# Mutating a minibinder against a RelE/ParE family toxin

The target was a bacterial toxin of the RelE/ParE family, from a type II toxin-antitoxin system.

Target sequence: MRYSFHPEARLEFTEATMYYVEKSPSLGAAFYSEMEDAIKKIVENPELYRIIDEDVRRCLTKRFPYAVLYTIEDNYILLLAIMHCSRKPSYWKHRITPRSSSRTTHTPSSPR

Starting binder sequence: EKKKRERRIERFERKAQRFIKEYKGRDNSELIEALEKFFEAFEKHKKHIDEEEIKDAFMMLLMIWIMTDDEEVREEIRYYLKKLAKQ

Here is the predicted structure of the unmutated complex.
Amino acid sequence: MRYSFHPEARLEFTEATMYYVEKSPSLGAAFYSEMEDAIKKIVENPELYRIIDEDVRRCLTKRFPYAVLYTIEDNYILLLAIMHCSRKPSYWKHRITPRSSSRTTHTPSSPR
Amino acid sequence: EKKKRERRIERFERKAQRFIKEYKGRDNSELIEALEKFFEAFEKHKKHIDEEEIKDAFMMLLMIWIMTDDEEVREEIRYYLKKLAKQ
């Protein structure tokens, strides 16, 4: 199955990788390799990880404080966020397009 | 500091986009060959390449990997990213 990055997730991935590369090329490569492995698992088995909110699923990495958030679209996987675990749990919600999202009247967008 | 990192990322994005645009509409073999030649030059001169140049090469390939929609190109770049990691 094909995948693509949401523009903000692309920036997050690049920024995180550059942070580790600035420490050393080997640390940057380790981060990339773990993220690439996570993405590969997602692409090979998109339903492997449970839905955490709306239609968004989360894959946690083992060695780095990051998660890959994604949605399963019609013919591809959208990598919605490359989330540092210290971020607020719902900071990414504006990235969900209205055409693919299911709005609920009982679930406010505010995290509480 | 964060703004400096953002400007570096924008430079990599522009370079990667230009690279992808140059090969847009061509046979993937031409793009893959260009990547092979890039890495061959890197390997040939690696004794004279400092750590900052390795970091730049890694980030450039990563940006292409992120931005391309072509799985064959992604697999080729993945191979080179892993080889750079062993440097």
């Amino acid at each position: 199955m094909r995948y693509s990055f949401h523009p903000e997730a692309r920036l997050e991935f690049t920024e995180a990788t550059m942070y580790y590369v600035e420490k050393s090329p080997s640390l940057g490569a380790a981060f990339y390799s773990e993220m690439e492995d996570a993405i590969k698992k997602i692409v090979e088995n998109p339903e492997l990880y449970r839905i955490i909110d709306e239609d968004v699923r989360r894959c946690l990495t083992k060695r780095f404080p990051y998660a890959v958030l994604y949605t399963i679209e019609d013919n591809y996987i959208l990598l919605l966020a490359i989330m540092h675990c210290s971020r607020k749990p719902s900071y990414w919600k504006h990235r969900i397009t209205p055409r693919s999202s299911s709005r609920t009247t009982h679930t406010p967008s505010s995290p509480r | 500091e964060k703004k400096k990192r953002e400007r570096r990322i924008e430079r990599f994005e522009r370079k990667a986009q230009r690279f992808i645009k140059e090969y847009k509409g061509r046979d993937n073999s031409e793009l893959i060959e260009a990547l092979e030649k890039f890495f061959e030059a890197f390997e040939k001169h690696k004794k004279h390449i400092d750590e900052e140049e390795i970091k730049d090469a890694f980030m450039m390939l990563l940006m292409i990997w992120i931005m391309t929609d072509d799985e064959e190109v992604r697999e080729e770049i993945r191979y080179y990213l892993k080889k750079l990691a062993k440097q």

However believable, the structures and binding effects described here were computed, not measured.

## Isoleucine 9 to asparagine, lysine 55 to arginine

Ile9, in the binder's first helix, lay against the target's Thr14, Glu15 and Met18. Binder Lys55, in the third helix, touched target Val21, Glu22 and Pro25 and hydrogen-bonded to the Glu22 backbone. Here the two mutations lowered predicted binding. No reliable pose emerged, so the cause was uncertain, though polar asparagine may have suited the methionine poorly. The starting design remained the parent sequence, the best so far and the basis for the next variant.

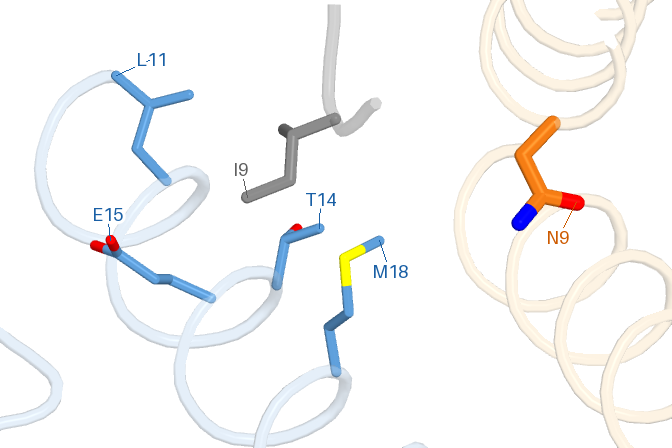
Isoleucine 9 to asparagine, overlaid on the parent's pose, with the old side chain gray, the new one orange and target Leu11, Thr14, Glu15 and Met18 blue. Here and below, any dashes link polar atoms that lie close in one sampled model; the text counts only contacts that most of the models share.

## Isoleucine 66 to serine, alanine 85 to serine

The binder's third-helix Ile66 rested on target Phe5, Arg10 and Phe13, while its fourth-helix Ala85 grazed target Ala29. Computed binding showed a loss relative to the parent sequence. The variant could not be placed with confidence, but a small polar serine at 66 would be expected to cover those aromatic rings poorly.

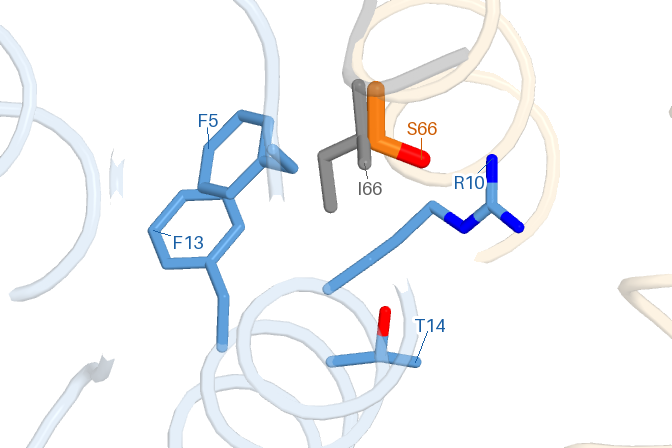
Isoleucine 66 to serine, with target Phe5, Arg10, Phe13 and Thr14.

## Phenylalanine 19 to isoleucine, leucine 62 to phenylalanine

Phe19, in the binder's first helix, had no lasting target contact; Leu62, in its third, met target Thr17 and Tyr32. With these mutations included, the binder was predicted to outbind the parent sequence by a wide margin, and both were carried forward.

Binder Phe62 kept the leucine's partners and also reached target Phe13 and Thr14, while Ile19 stayed off the interface. Elsewhere, binder Lys82 gained a salt bridge to target Asp37, and binder Glu13 lost one to target Arg10. The larger ring plausibly filled the space between the target's aromatics, although its effect was not isolated.

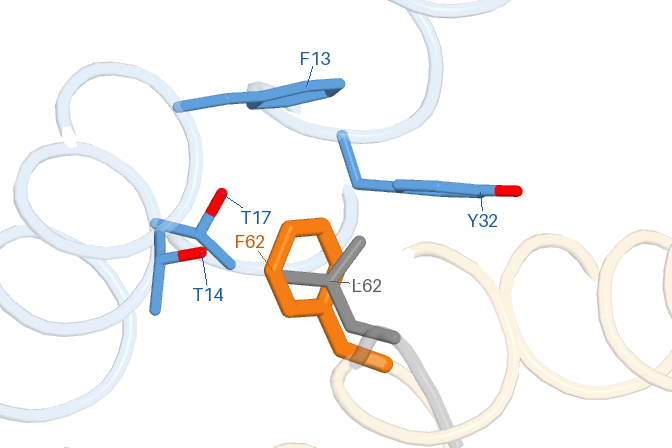
Leucine 62 to phenylalanine, with target Phe13, Thr14, Thr17 and Tyr32.

## Lysine 55 to methionine, phenylalanine 58 to arginine

Binder Lys55 bonded to the target's Glu22 backbone, and Phe58, one turn along, covered target Val21, Gly28, Ala29 and Tyr32. Once these mutations were made, the modelled binder held the target far more loosely. There was no dependable pose to inspect. Putting a charge on that largely nonpolar patch and removing the lysine's amine could both have been costly.

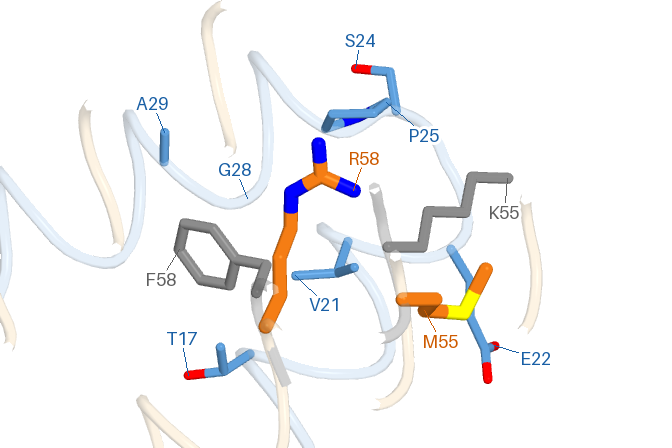
Lysine 55 to methionine and phenylalanine 58 to arginine, with target residues including Val21, Glu22, Pro25, Gly28 and Ala29.

## Glutamate 6 to lysine, glutamate 51 to lysine

The binder's first-helix Glu6 sat near a like charge, target Glu15, and its third-helix Glu51 leaned on target Pro25. With both charges reversed, predicted engagement was preserved. Binder Lys6 found no steady partner and Lys51 only brushed the proline, suggesting that these peripheral positions mattered little. Neither mutation was kept.

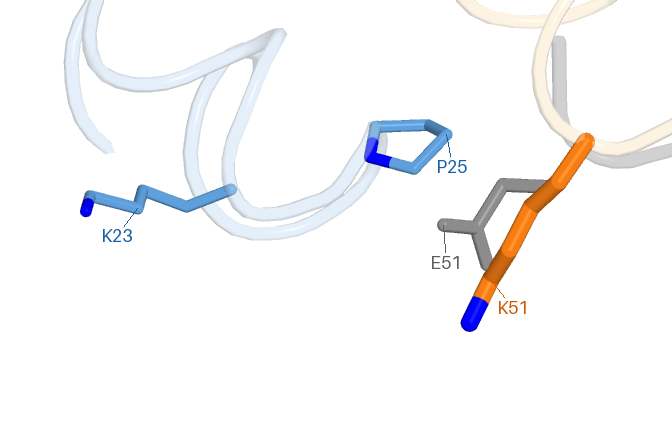
Glutamate 51 to lysine, with target Lys23 and Pro25.

## Phenylalanine 58 to tyrosine, leucine 81 to phenylalanine

Binder Phe58 lay over target Val21, Gly28, Ala29 and Tyr32, and fourth-helix Leu81 also touched that tyrosine. This variant's computed binding fell far short of the parent sequence's. Binder Phe81 still met target Tyr32, but Tyr58 touched only Val21 and Pro25. The added hydroxyl may not have fitted against the target's helix at Gly28.

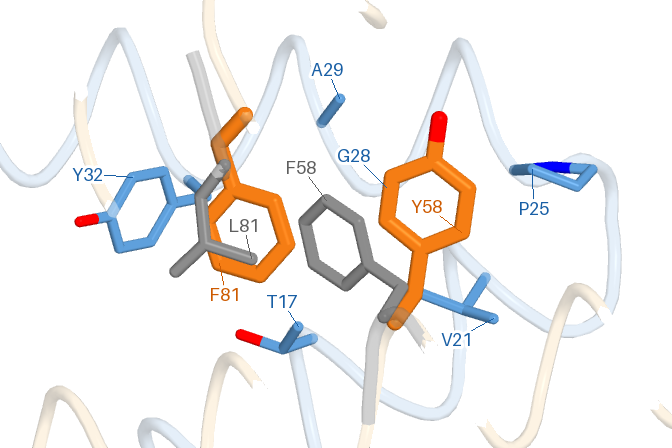
Phenylalanine 58 to tyrosine and leucine 81 to phenylalanine, with target Thr17, Val21, Pro25, Gly28, Ala29 and Tyr32.

## Glutamate 1 to methionine, alanine 85 to glycine

Glu1, at the binder's tip, had no steady target contact, while binder Ala85 now rested on target Ala29. Here the mutations raised predicted binding, and both entered the parent sequence. Binder Met1 remained free of the target, and Gly85 just skimmed target Pro25, Ser26 and Ala29. No firm new contact explained the gain.

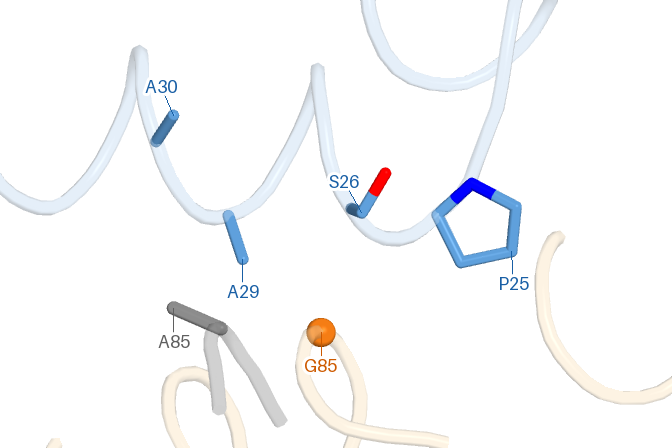
Alanine 85 to glycine, with target Pro25, Ser26, Ala29 and Ala30.

## Aspartate 27 to serine, arginine 78 to lysine

Asp27 lay in a binder loop without a target partner. The binder's fourth-helix Arg78 formed salt bridges with target Glu36 and Asp37, near the like-charged Lys40. The computed result was parity with the parent sequence, which was retained. Binder Ser27 made no steady contact, while Lys78 kept the bridge to target Glu36 and touched Tyr32. Either positive side chain seemed adequate there.

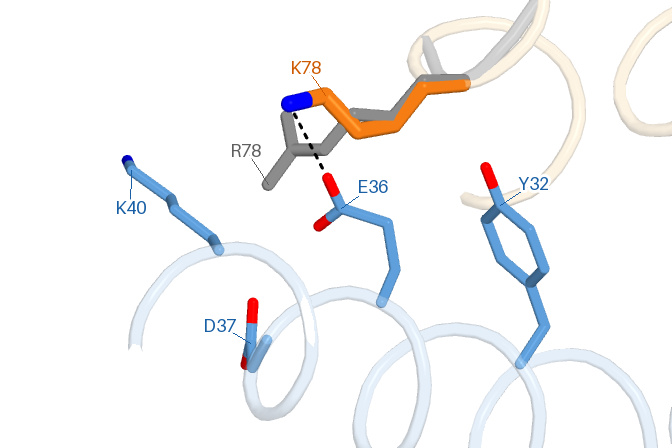
Arginine 78 to lysine, with target Tyr32, Glu36, Asp37 and Lys40.

## Isoleucine 9 to valine, phenylalanine 62 to glutamine

Binder Ile9 contacted target Thr14, Glu15 and Met18, and binder Phe62 spanned target Phe13, Thr14, Thr17 and Tyr32. Carrying both mutations, the binder was expected to underperform the parent sequence badly. Val9 kept all the isoleucine's partners, whereas Gln62 retained only target Thr17. Loss of the aromatic packing was therefore the likelier cause.

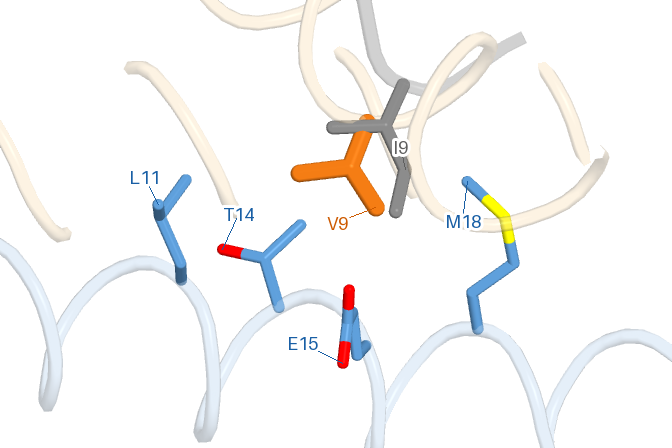
Isoleucine 9 to valine, with target Leu11, Thr14, Glu15 and Met18.

## Arginine 5 to asparagine, lysine 55 to glutamate

The binder's first-helix Arg5 touched target Met18 and formed a salt bridge with Glu22, whose backbone was bonded to binder Lys55. With these mutations in place, the binder was predicted to bind much more loosely. Asn5 kept only target Met18, and Glu55 only target Val21. Replacing two positive charges with a neutral and a negative group beside a target glutamate was probably unfavorable.

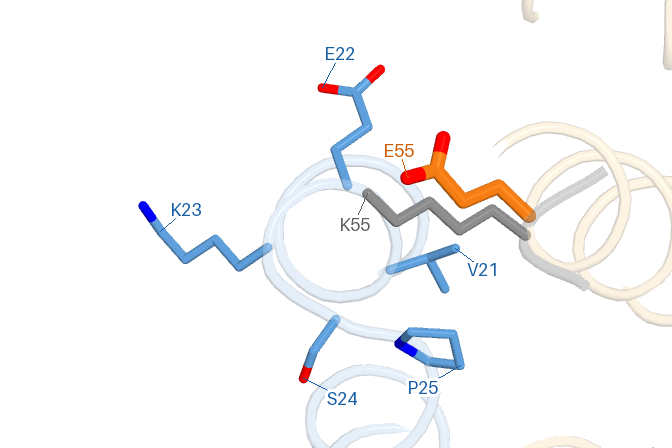
Lysine 55 to glutamate, with target Val21, Glu22, Lys23, Ser24 and Pro25.

## Arginine 5 to phenylalanine, isoleucine 66 to leucine

Binder Arg5 paired with target Glu22 beside Met18, and binder Ile66 sat on target Phe5, Arg10 and Phe13. When the binder took on both mutations, its modelled engagement was preserved, and the parent sequence stood. Binder Phe5 lay against target Met18, Tyr19 and Glu22, perhaps making up in packing for the lost salt bridge. Leu66, equally nonpolar and similar in size, kept the isoleucine's partners.

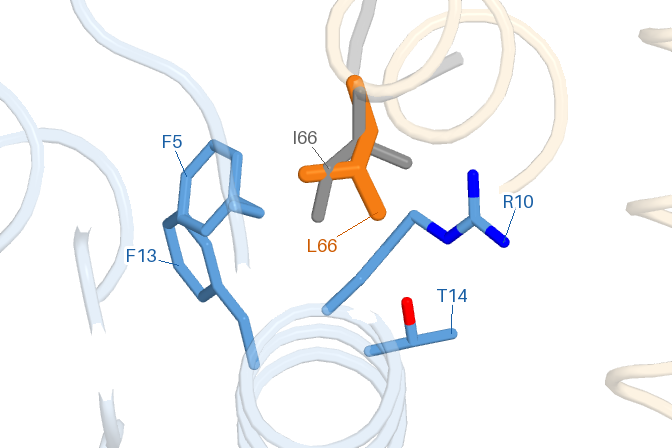
Isoleucine 66 to leucine, with target Phe5, Arg10, Phe13 and Thr14.

## Phenylalanine 12 to arginine, aspartate 69 to proline

The binder's first-helix Phe12 touched target Met18; its Asp69, in a loop, had no regular partner. This variant underperformed the parent sequence in predicted binding. Neither new residue held a target contact, and binder Arg8 also came away from Met18. Uncovering that methionine was a plausible cause, though the proline might also have strained the loop.

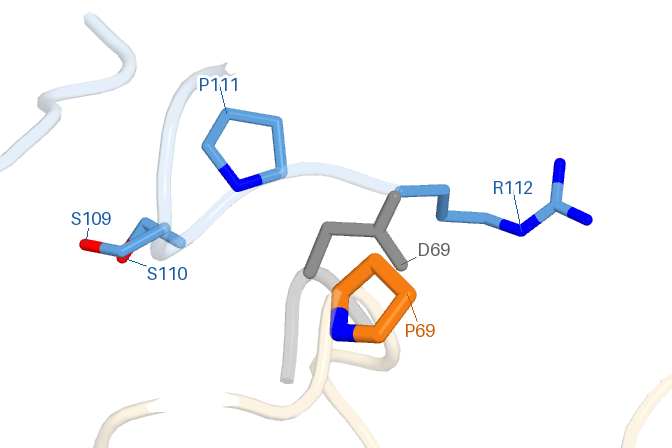
Aspartate 69 to proline, with target Ser109, Ser110, Pro111 and Arg112.

## Phenylalanine 62 to histidine, glycine 85 to tryptophan

Binder Phe62 reached from target Phe13 to Tyr32, while binder Gly85 lay lightly against target Pro25, Ser26 and Ala29. Here the mutations sharply lowered computed binding. His62 hydrogen-bonded to target Thr14 but lost Tyr32, and Trp85 pressed on the residues the glycine had skimmed. The new contacts did not compensate: the smaller, polar ring may have fitted poorly, or the tryptophan may have crowded the edge.

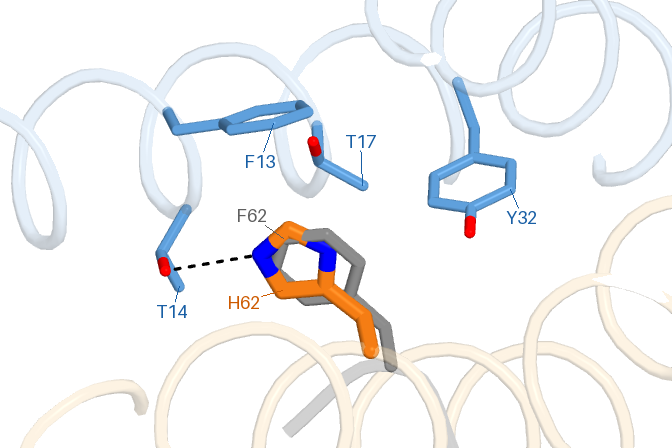
Phenylalanine 62 to histidine, with target Phe13, Thr14, Thr17 and Tyr32.

## Isoleucine 9 to proline, phenylalanine 62 to leucine

Binder Ile9 and Phe62 both touched target Thr14, the former alongside Glu15 and Met18, the latter alongside Phe13, Thr17 and Tyr32. The prediction was a large loss relative to the parent sequence. Leu62 no longer reached target Phe13 or Thr14, and Pro9 kept only Met18. Binder Arg5 and Arg8 also lost contacts, so proline, which lacks a backbone hydrogen-bond donor, may have distorted the first helix.

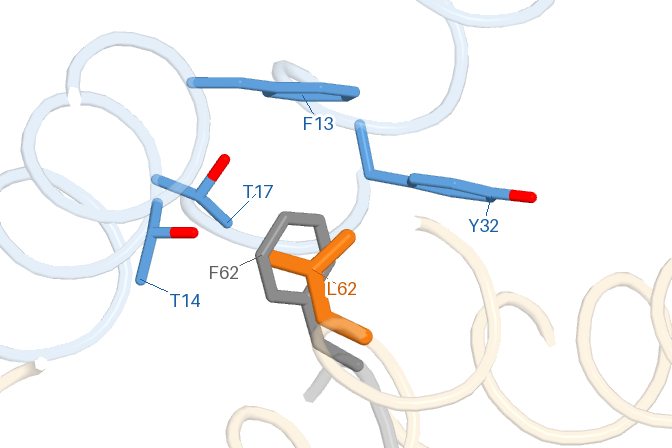
Phenylalanine 62 to leucine, with target Phe13, Thr14, Thr17 and Tyr32.

## Isoleucine 9 to leucine, leucine 84 to tyrosine

Binder Ile9 fitted against target Thr14, Glu15 and Met18, and fourth-helix Leu84 grazed target Pro25. With these mutations included, the binder was predicted to trail the parent sequence. Leu9 kept only target Met18, and Tyr84 had no lasting contact. Since valine had kept all the contacts at 9, branching close to the backbone seemed to suit that site.

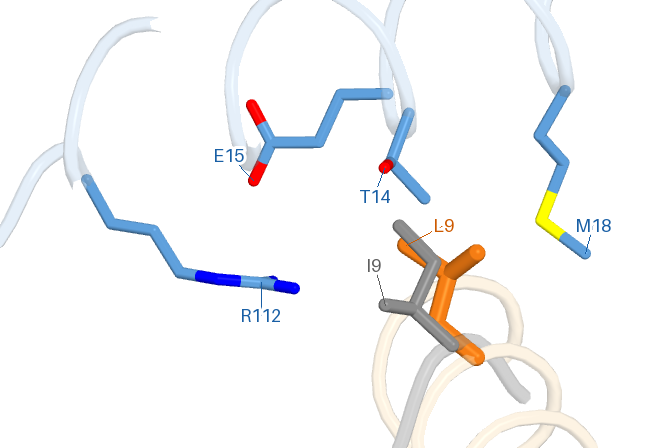
Isoleucine 9 to leucine, with target Thr14, Glu15, Met18 and Arg112.

## Tryptophan 65 to arginine, glutamate 71 to proline

The binder's third-helix Trp65 covered target Phe5, Phe13, Tyr32 and Glu36 and hydrogen-bonded to Tyr32; its fourth-helix Glu71 had no steady partner. Once mutated, the modelled binder held the target more loosely. Arg65 hydrogen-bonded to target Tyr3 and Tyr32 and formed a salt bridge with Glu36, but left both phenylalanines. Polar bonds apparently could not replace that packing, although Pro71, still off the interface, may have contributed.

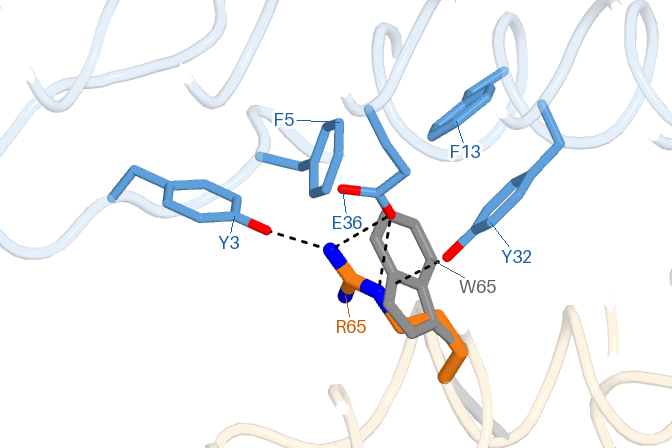
Tryptophan 65 to arginine, with target Tyr3, Phe5, Phe13, Tyr32 and Glu36.

## Lysine 55 to methionine, phenylalanine 58 to tyrosine

Binder Lys55 touched target Val21, Glu22 and Pro25, with its bond to the Glu22 backbone, while binder Phe58 covered target Thr17, Val21, Gly28 and Ala29. With these mutations, predicted engagement was severely impaired. Met55 lost the hydrogen bond and target Pro25, and Tyr58 lost target Thr17 and Gly28. Tyrosine had now left Gly28 in both of its variants, hinting at too little room for a hydroxyl.

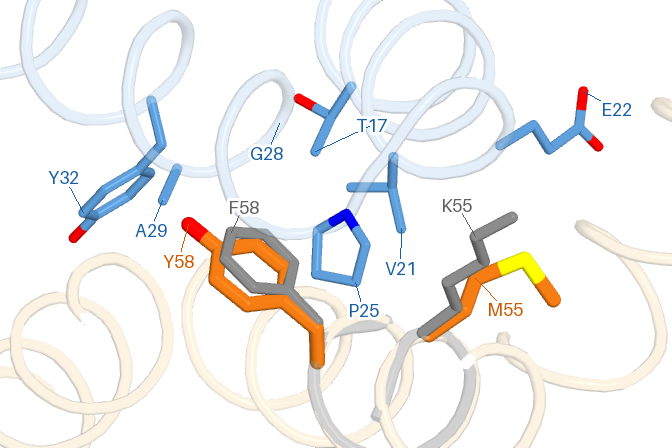
Lysine 55 to methionine and phenylalanine 58 to tyrosine, with target Thr17, Val21, Glu22, Pro25, Gly28, Ala29 and Tyr32.

## Isoleucine 66 to glycine, glutamate 75 to proline

Binder Ile66 lay on target Phe5, Arg10 and Phe13, and fourth-helix Glu75 sat near the like-charged target Glu36. This variant's computed binding fell far below the parent sequence's. Gly66 offered only a backbone hydrogen bond to target Arg10, Pro75 had no steady contact, and binder Met63 lost target Thr14. Besides the missing nonpolar cover, both glycine and proline could have destabilized their helices.

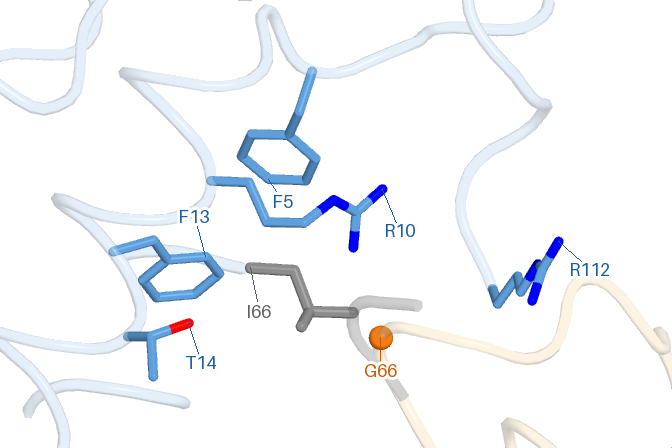
Isoleucine 66 to glycine, with target Phe5, Arg10, Phe13, Thr14 and Arg112.

## The resulting design

The best design carried glutamate 1 to methionine, phenylalanine 19 to isoleucine, leucine 62 to phenylalanine and alanine 85 to glycine. It had a confidently modelled interface and was predicted to bind far better than the starting design.

Final binder sequence: MKKKRERRIERFERKAQRIIKEYKGRDNSELIEALEKFFEAFEKHKKHIDEEEIKDAFMMLFMIWIMTDDEEVREEIRYYLKKLGKQ

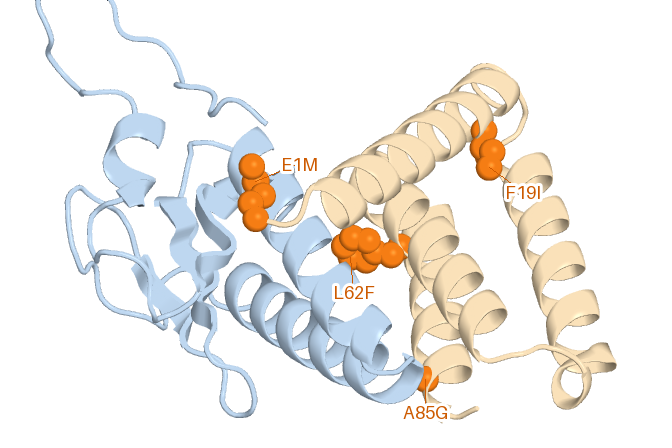
The final complex, with the target pale blue, the binder pale orange and the side chains that differ from the start as orange spheres.

## What the predictions favored against this target

Because mutations came in pairs, preferences at single positions remained inferences. The predictions favored a nonpolar core on the binder's third helix: phenylalanine at 58 over target Val21, Gly28 and Ala29, phenylalanine at 62 between target Phe13 and Tyr32, tryptophan at 65, and isoleucine or leucine at 66 against target Phe5 and Phe13. Binder Met59 and Met63, never varied, completed that face. On the first helix, they favored Ile9 and Phe12 against target Met18.

Around this core, the predictions favored binder Lys55 bonded to the target's Glu22 backbone, arginine or lysine at 78 facing target Glu36, and arginine or phenylalanine at 5. Glycine at 85 belonged to an improved variant, for unclear reasons.

They argued against small, polar or charged replacements in the core, even ones that added hydrogen bonds, and against tyrosine at 58, replacing Lys55, or placing proline within the binder's helices.